The target, a DUF3558 domain-containing protein from Pseudonocardia: MLVPAARRTVLGVVSAAAIVGLTSCMSQSPDSAGDPALPARPAAVDVGGRHPCELLDTAQRSDLDLRDGKVDDATIGDLPAPTCGYLGSDETVDVNLQFIPVPVSRLLSDPRAVPIDVAGYRAAETVYPSGSYPSCEVGVDIDDSTSLRAQAMATSSNLQRSGMTDSDLCARARAVVSAALSSLLHH

The starting design, a 66-residue minibinder: NQELKDAIRSLFRRAQALEKGDPKEKYEGFLKEAKEILKLIKAGLGTEDEEKDVEMFIKELEDYLA

Structure prediction before any mutation:
Amino acid sequence: MLVPAARRTVLGVVSAAAIVGLTSCMSQSPDSAGDPALPARPAAVDVGGRHPCELLDTAQRSDLDLRDGKVDDATIGDLPAPTCGYLGSDETVDVNLQFIPVPVSRLLSDPRAVPIDVAGYRAAETVYPSGSYPSCEVGVDIDDSTSLRAQAMATSSNLQRSGMTDSDLCARARAVVSAALSSLLHH
Amino acid sequence: NQELKDAIRSLFRRAQALEKGDPKEKYEGFLKEAKEILKLIKAGLGTEDEEKDVEMFIKELEDYLA
């Protein structure tokens, strides 16, 4: 629960296909057989060496009810996941904004993930409704190996104390990642 | 106490990066930090709700590490 280990484990359980030995002969077209086709990106996204903390300007942070960002880089596996942490000004939702070394197609392989669009880009939205800090994540297809992701998390295990819902967490994640994507597109 | 509240929020936010299979040392680092924060809460700087949330977090970390 603390570690959404189930969400990470589900993404990484491809190797549990030890059953693969019986089904390997059924994979005739690997480029389309296991992966849903993603819609084309409306435009190329150029990260330009920028850190996620550079993506939201003061006006955007104010509109999103976020304080100043703090560099809190993470890893996913052994790969870097540059991360900017934001405390929400109303103290109900805090946010991470990240470049993660995971393509959206991998995020969408999680059975809990819901495909959505953010400004015409395919994205994966996954809610984690329980535990010490319920959360929602939205990862956007910015290139073949990388997603732009926002994680919005409650500041309390009890969402009712703040009057929030899972839908509110996901709306917050969508708003943050949409603003960040806009900055990448209009650099 | 606003500083303590912010520390709890930062702890939980940074913990979002934990994954199954990460080194135990990463989990132990969060556990140590959470226990230090719990001491401050129990010393009167935090609320009962904060105490419950941090105790739940500690239990989750200990269950994972067990």

The site lay across several target strands, including Leu87, Asn96 and Met153, and the loops carrying Glu91, Tyr133 and Ser157. The binder began with helix 1 across the strands and helix 3 beside target Ser132, Ser157 and Arg161. All structures here were predicted, and every verdict on binding was computed from their interfaces rather than measured.

## Step 1: position 13

Glutamate in place of Arg13, in binder helix 1, made a far poorer predicted binder. The arginine had formed a salt bridge with target Asp72, hydrogen-bonded to Asn96 and lain against Gly85, Val95 and Met153. The variant could not be placed reliably, plausibly because a shorter, acidic side chain would lose that packing and repel Asp72.

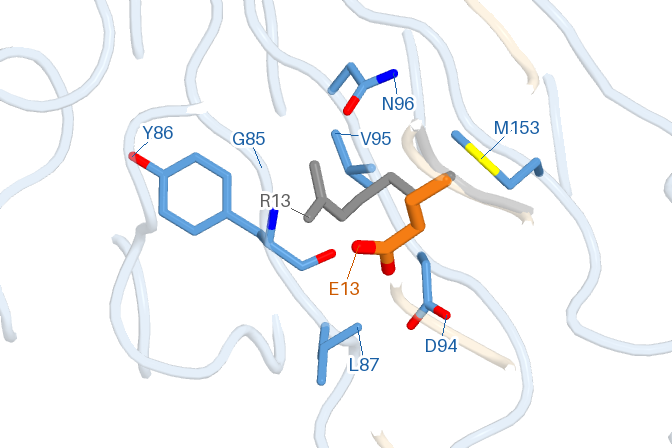
Glutamate (orange) in place of Arg13 (gray), overlaid on the earlier pose, with target residues including Asp94, Asn96 and Met153 in blue. In every panel, a dashed line is a polar contact in that particular model; the text follows the consensus of the predictions, so the two can differ.

## Step 2: positions 53 and 60

With leucine in place of Asp53 and tyrosine in place of Glu60, both in helix 3, predicted affinity fell sharply. Asp53 had bonded to target Ser157 and Arg161, and Glu60 to target Ser132. No dependable binding arrangement emerged. Losing these polar links may explain that, though neither substitution was tested alone.

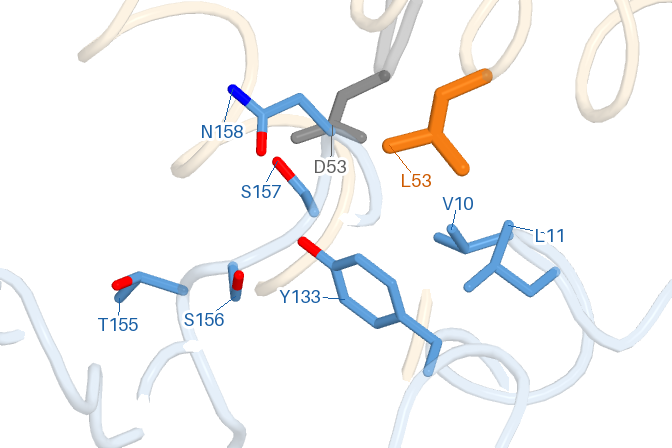
Leucine in place of Asp53, with target Tyr133, Thr155 and Ser157.

## Step 3: position 16

Phenylalanine in place of Gln16, in helix 1, reduced predicted binding. Glutamine had rested against target Tyr133 and Met153; the ring kept these and added Arg8, Tyr128, Ser135 and Gln151. However, binder Asp53 lost its salt bridge to target Arg161, so accommodating the ring may have cost some fit elsewhere.

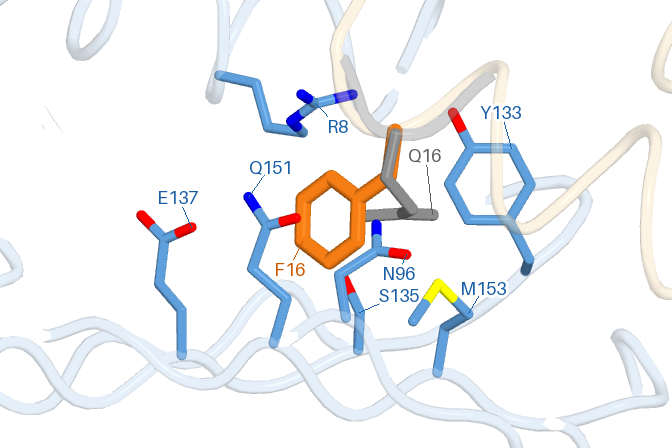
Phenylalanine in place of Gln16, with target Arg8, Tyr133, Gln151 and Met153.

## Step 4: positions 10 and 20

Aspartate in place of Ser10 and glutamate in place of Lys20 improved predicted binding, and this variant became the current lead. In helix 1, Asp10 settled against target Leu87, which serine had only grazed. In the following loop, Glu20 reached target Ala5, whereas lysine had lacked a lasting partner. Binder Glu19 left target Ile76. These modest changes do not clearly explain the gain or show which substitution supplied it.

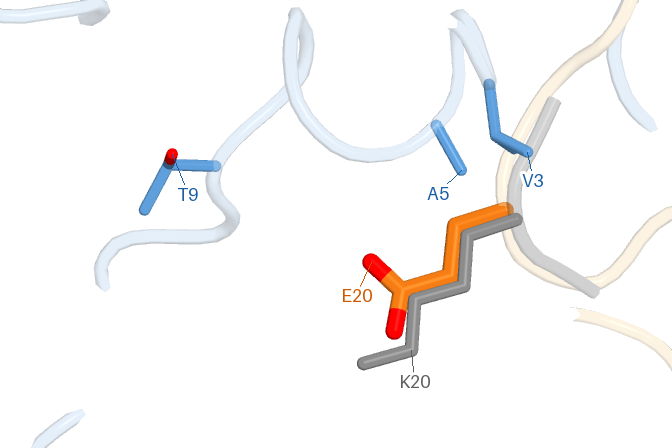
Glutamate in place of Lys20, with target Val3, Ala5 and Thr9.

## Step 5: positions 9 and 20

Phenylalanine in place of both Arg9 and Glu20 left predicted binding much weaker. From helix 1, Arg9 had formed salt bridges with target Glu91 and Asp94 and a hydrogen bond to the Gly88 backbone; Glu20 had touched target Ala5. The variant's placement was uncertain. A nonpolar ring facing that acidic patch is a likely cause, but the loop substitution may have contributed.

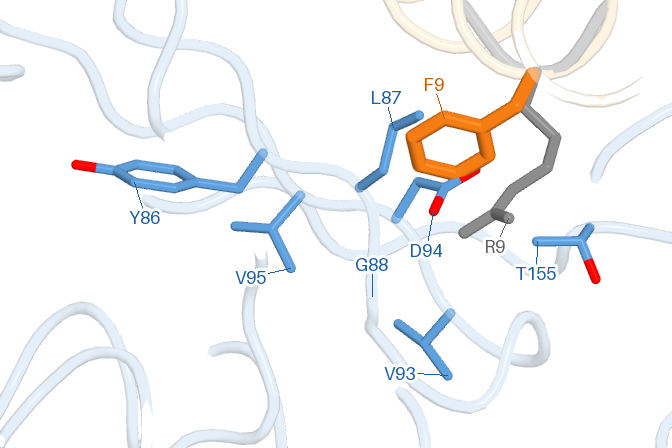
Phenylalanine in place of Arg9, overlaid on the earlier pose, with target Leu87, Gly88 and Asp94.

## Step 6: position 26

Arginine in place of Lys26, in helix 2, left predicted binding about unchanged and was not kept. A marginal contact with target Thr75 became a hydrogen bond, and binder Phe12 and Gln16 gained hydrogen bonds to target Tyr133. Such bonds compete with water, which may be why they added little.

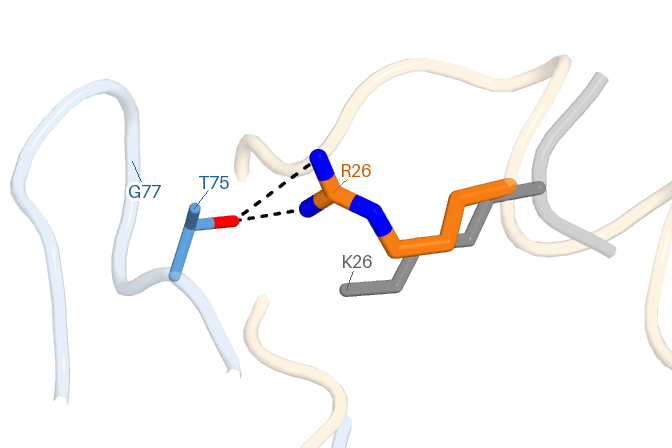
Arginine in place of Lys26, with target Thr75 and Gly77.

## Step 7: positions 10, 17 and 18

Serine in place of Asp10, phenylalanine in place of Ala17 and serine in place of Leu18 gave a poorer predicted binder. Ala17, ending helix 1, had skimmed target Ala74 and Thr75; the ring instead lay against residues including Asn96, Gln151 and Met153. Both serines made only faint contact. The binder shifted, and its Arg9 lost packing against target Asp94 and Thr155, perhaps to make room for the ring.

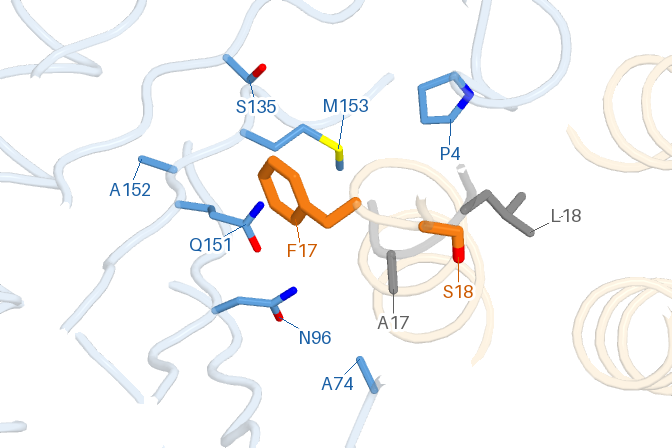
Phenylalanine in place of Ala17 and serine in place of Leu18, with target Asn96, Gln151 and Met153.

## Step 8: position 23

With lysine in place of Pro23, predicted affinity rose, and the substitution joined the current lead. This loop proline had made no consistent contact, whereas lysine formed a salt bridge with target Asp78. Binder Gln16 also gained hydrogen bonds to target Glu137 and Gln151. Either the charge pair or a backbone freed from proline's constraint could have helped.

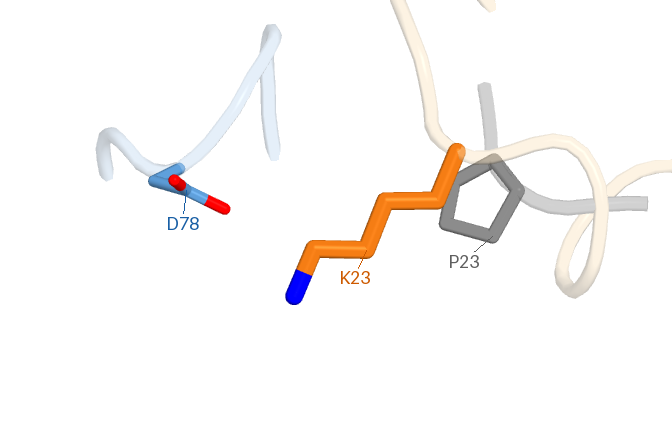
Lysine in place of Pro23, with target Asp78.

## Step 9: positions 26 and 27

Arginine in place of Lys26, together with proline in place of Tyr27, weakened predicted binding. In the current lead, Lys26 hydrogen-bonded to target Thr75 and the Gly77 backbone; arginine only brushed that region, and the binder moved. Neither residue at position 27 held a steady contact. Since Arg26 had been neutral earlier, distortion of helix 2 by proline is the likelier cause.

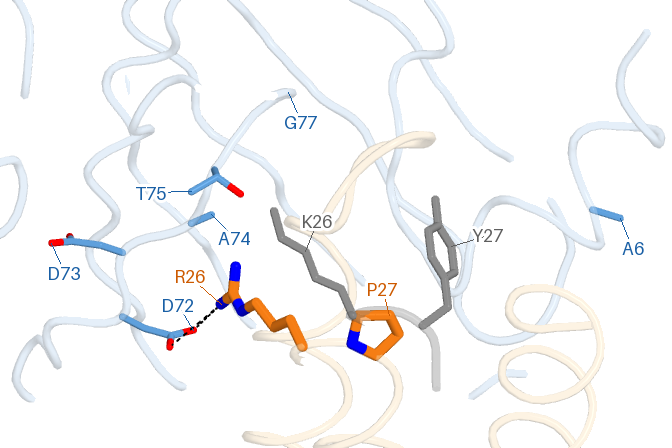
Arginine in place of Lys26 and proline in place of Tyr27, with target Asp73, Thr75 and Gly77.

## Step 10: positions 9 and 21

This step put threonine in place of Arg9 and leucine in place of Gly21, and predicted affinity fell. Threonine hydrogen-bonded to target Asp94 and touched Thr155, but could not replace arginine's salt bridges to Glu91 and Asp94. Leu21 only grazed target Gly77. The lost charge probably mattered, although removing a flexible loop glycine might also have hurt.

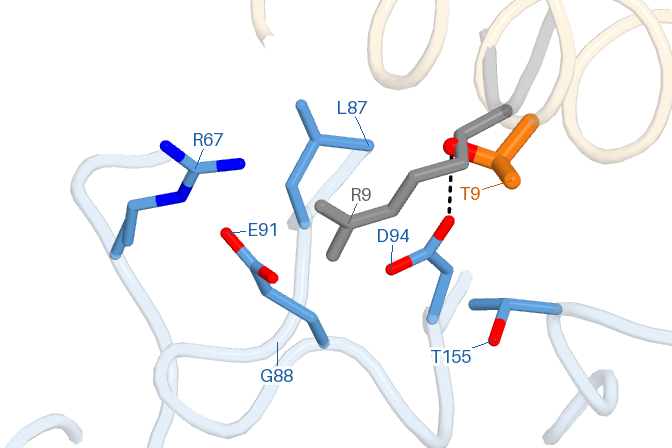
Threonine in place of Arg9, with target Glu91, Asp94 and Thr155.

## Step 11: positions 5, 14 and 19

Tyrosine in place of both Lys5 and Arg14, with leucine in place of Glu19, greatly reduced predicted binding. In helix 1, Tyr5 still touched target Glu91 but lacked the salt bridge, while Tyr14 stayed against Asp72 and bonded to the Asp73 backbone. In the loop, Leu19 offered only packing where glutamate had paired with target Arg8 and Arg149. Together, the changes suggest that packing was a poor exchange for complementary charge.

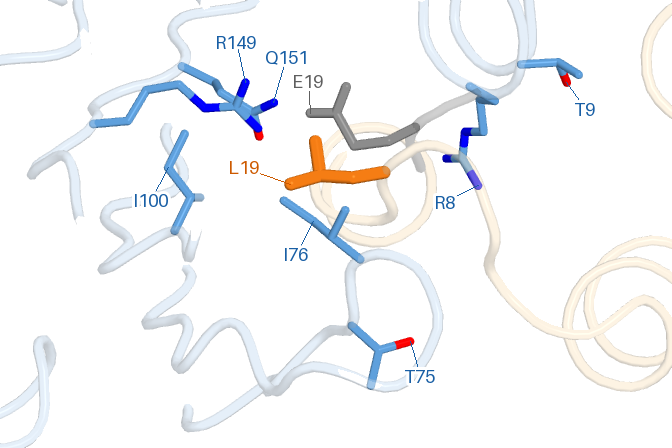
Leucine in place of Glu19, with target Arg8, Ile76, Ile100 and Arg149.

## Step 12: position 30

Tyrosine in place of Phe30, in helix 2, produced a poorer predicted binder. Neither ring engaged the target consistently, so the effect was presumably indirect. Among scattered changes, binder Asp22 lost its hydrogen bond to target Gly77, but the contacts offer no clear explanation.

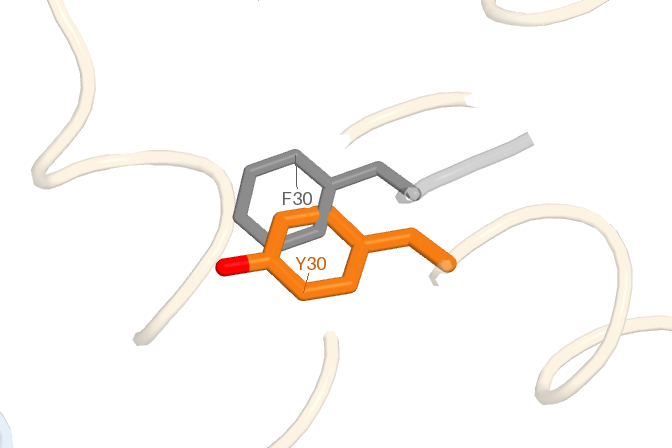
Tyrosine in place of Phe30, with no target residue near enough to show.

## Step 13: position 22

With glutamine in place of Asp22, predicted affinity held roughly level, and the current lead stayed. This loop position traded a hydrogen bond to the backbone of target Gly77 for bonds to Thr75, apparently an even exchange.

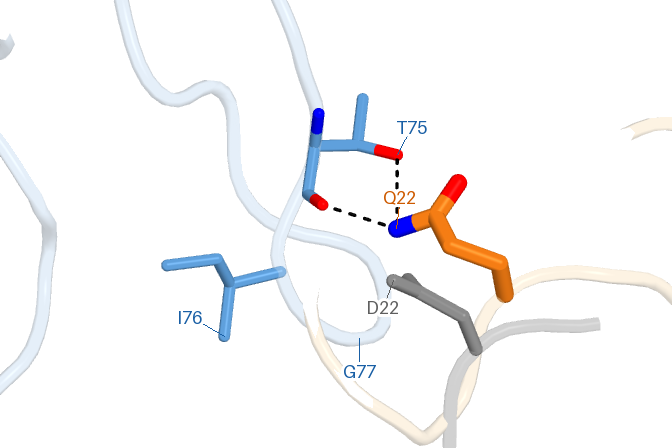
Glutamine in place of Asp22, with target Thr75, Ile76 and Gly77.

## Step 14: position 16

Phenylalanine in place of Gln16, now tried on the current lead, left predicted binding essentially unchanged and was not retained. Glutamine's hydrogen bonds to target Ser135, Glu137 and Gln151 gave way to ring packing against Tyr128, Tyr133, Ser135, Gln151 and Met153. The contrast with step 3 suggests that the ring's cost depended on the surrounding design.

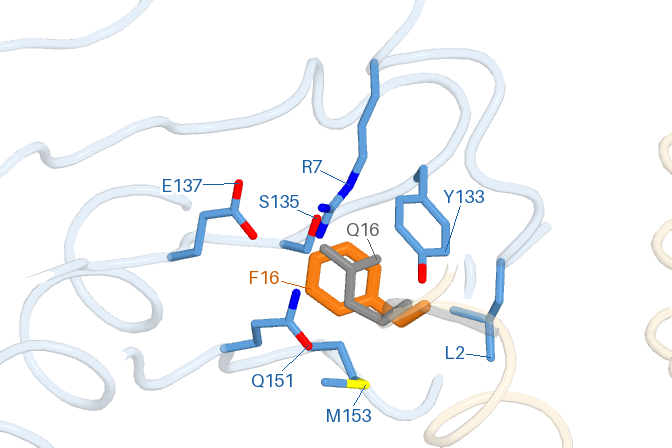
Phenylalanine in place of Gln16, with target Tyr133, Ser135, Glu137 and Met153.

## Step 15: positions 10, 26 and 56

Threonine in place of Asp10, valine in place of Lys26 and glutamate in place of Met56 made a comparable predicted binder, which was not adopted. Position 10 remained peripheral. Val26 gave up hydrogen bonds to target Thr75 and Gly77, and Glu56, in helix 3, lost methionine's contacts with Gly131, Ser132 and Ser157. These were perhaps dispensable, or offset by gains such as a salt bridge from binder Arg14 to target Asp72.

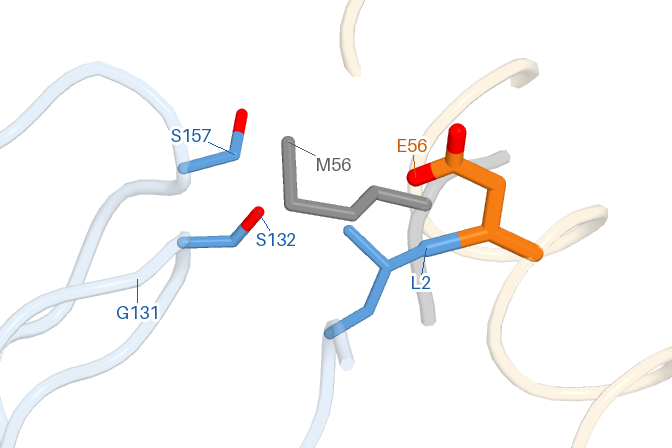
Glutamate in place of Met56, with target Gly131, Ser132 and Ser157.

## Step 16: positions 18, 26 and 30

With tyrosine in place of Leu18, valine in place of Lys26 and tyrosine in place of Phe30, predicted binding was stronger, and all three entered the current lead. Leu18 had scarcely reached target Ala5, whereas Tyr18 lay against Ala74 and Thr75. The neighbouring binder Glu19 gained a backbone-to-backbone hydrogen bond with target Thr75. Val26 and Tyr30 had no lasting target partners. Better seating of the loop by Tyr18 is plausible, but that substitution was never isolated.

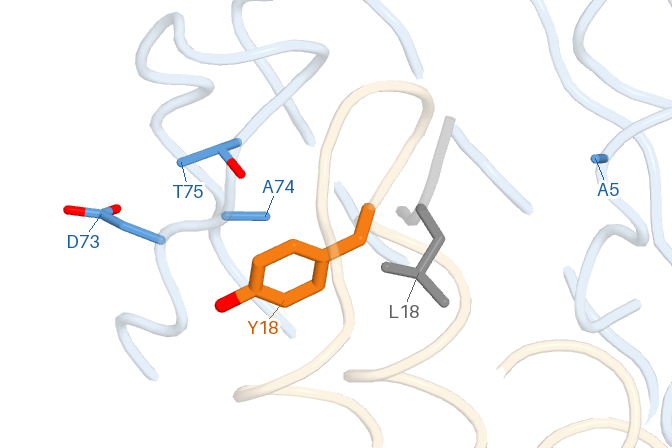
Tyrosine in place of Leu18, with target Ala5, Ala74 and Thr75.

## Step 17: positions 15 and 20

Isoleucine in place of Ala15 and histidine in place of Glu20 lowered predicted affinity. Ile15, in helix 1, made firmer contact with target Leu2, but histidine lost the bonds that Glu20 by then made to target Arg106 and the Gly12 backbone. Binder Glu19 also lost its backbone pairing with target Thr75 and Gly77. The looser loop probably outweighed the added packing.

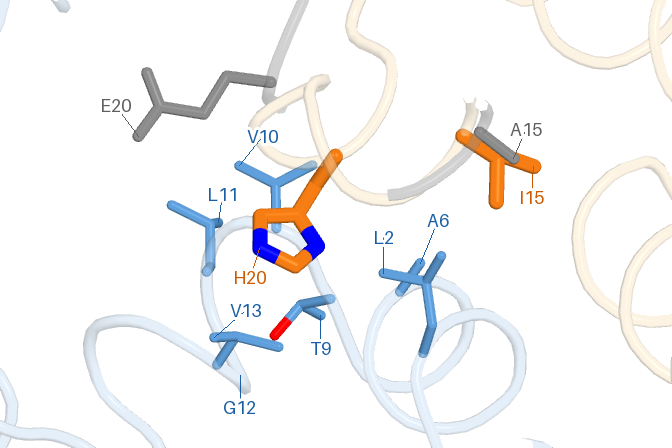
Histidine in place of Glu20 and isoleucine in place of Ala15, with target Leu2, Leu11 and Gly12.

## Step 18: positions 12 and 21

Leucine in place of Phe12 and serine in place of Gly21 reduced predicted binding. In helix 1, leucine still met target Tyr133, while Ser21 lost glycine's slight contact with target Gly77. The backbone bonds from binder Glu19 to target Thr75 and Gly77 again disappeared. The loop may have needed glycine's flexibility, or leucine may have matched Tyr133 less well than a ring.

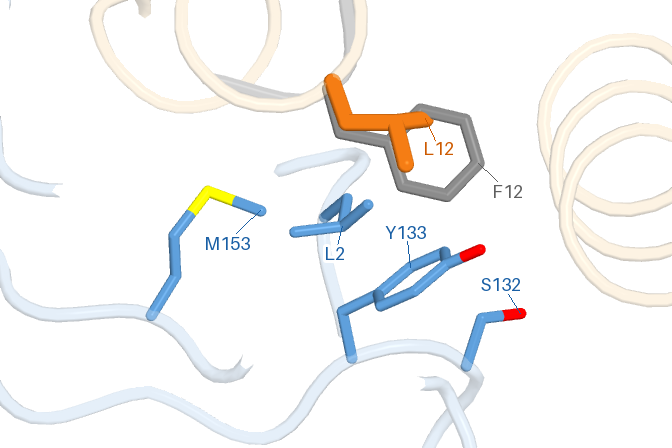
Leucine in place of Phe12, with target Leu2, Tyr133 and Met153.

## The final design

The best design overall came from step 16: NQELKDAIRDLFRRAQAYEEGDKKEVYEGYLKEAKEILKLIKAGLGTEDEEKDVEMFIKELEDYLA

It carried Asp10, Tyr18, Glu20, Lys23, Val26 and Tyr30, and was a far better predicted binder than the start, with a confidently modelled interface.

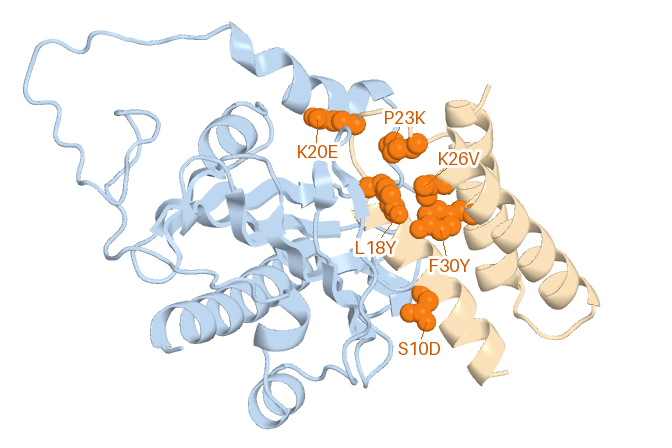
The final complex, with the target pale blue, the binder pale orange and side chains differing from the start as orange spheres.

## What the predictions favored

The predictions favored long, positive side chains on binder helix 1: Arg9 facing target Glu91 and Asp94, Arg13 reaching Asp72 and Asn96, and Lys5 beside Glu91. Only Arg13 was tested alone. Binder Phe12 supplied a ring against target Tyr133, while at position 16 a ring never bettered polar glutamine.

In the binder loop, they favored acidic Glu19 and Glu20 opposite target Arg8, Arg149 and Arg106, with aromatic Tyr18, glycine at 21 and backbone pairing to target Thr75 and Gly77. Lysine outperformed proline at 23, although its salt bridge was absent from the final model. Binder helix 3 presented acidic Asp49, Asp53 and Glu60 to target Arg161, Ser157 and Ser132, respectively. Positions 22, 26 and 56 appeared more tolerant.

The predictions argued against reversing the charge of Arg13 or trading charged anchors for hydrophobic bulk. Less certainly, since these came with other substitutions, they also disfavored a large ring at 17 and proline within helix 2.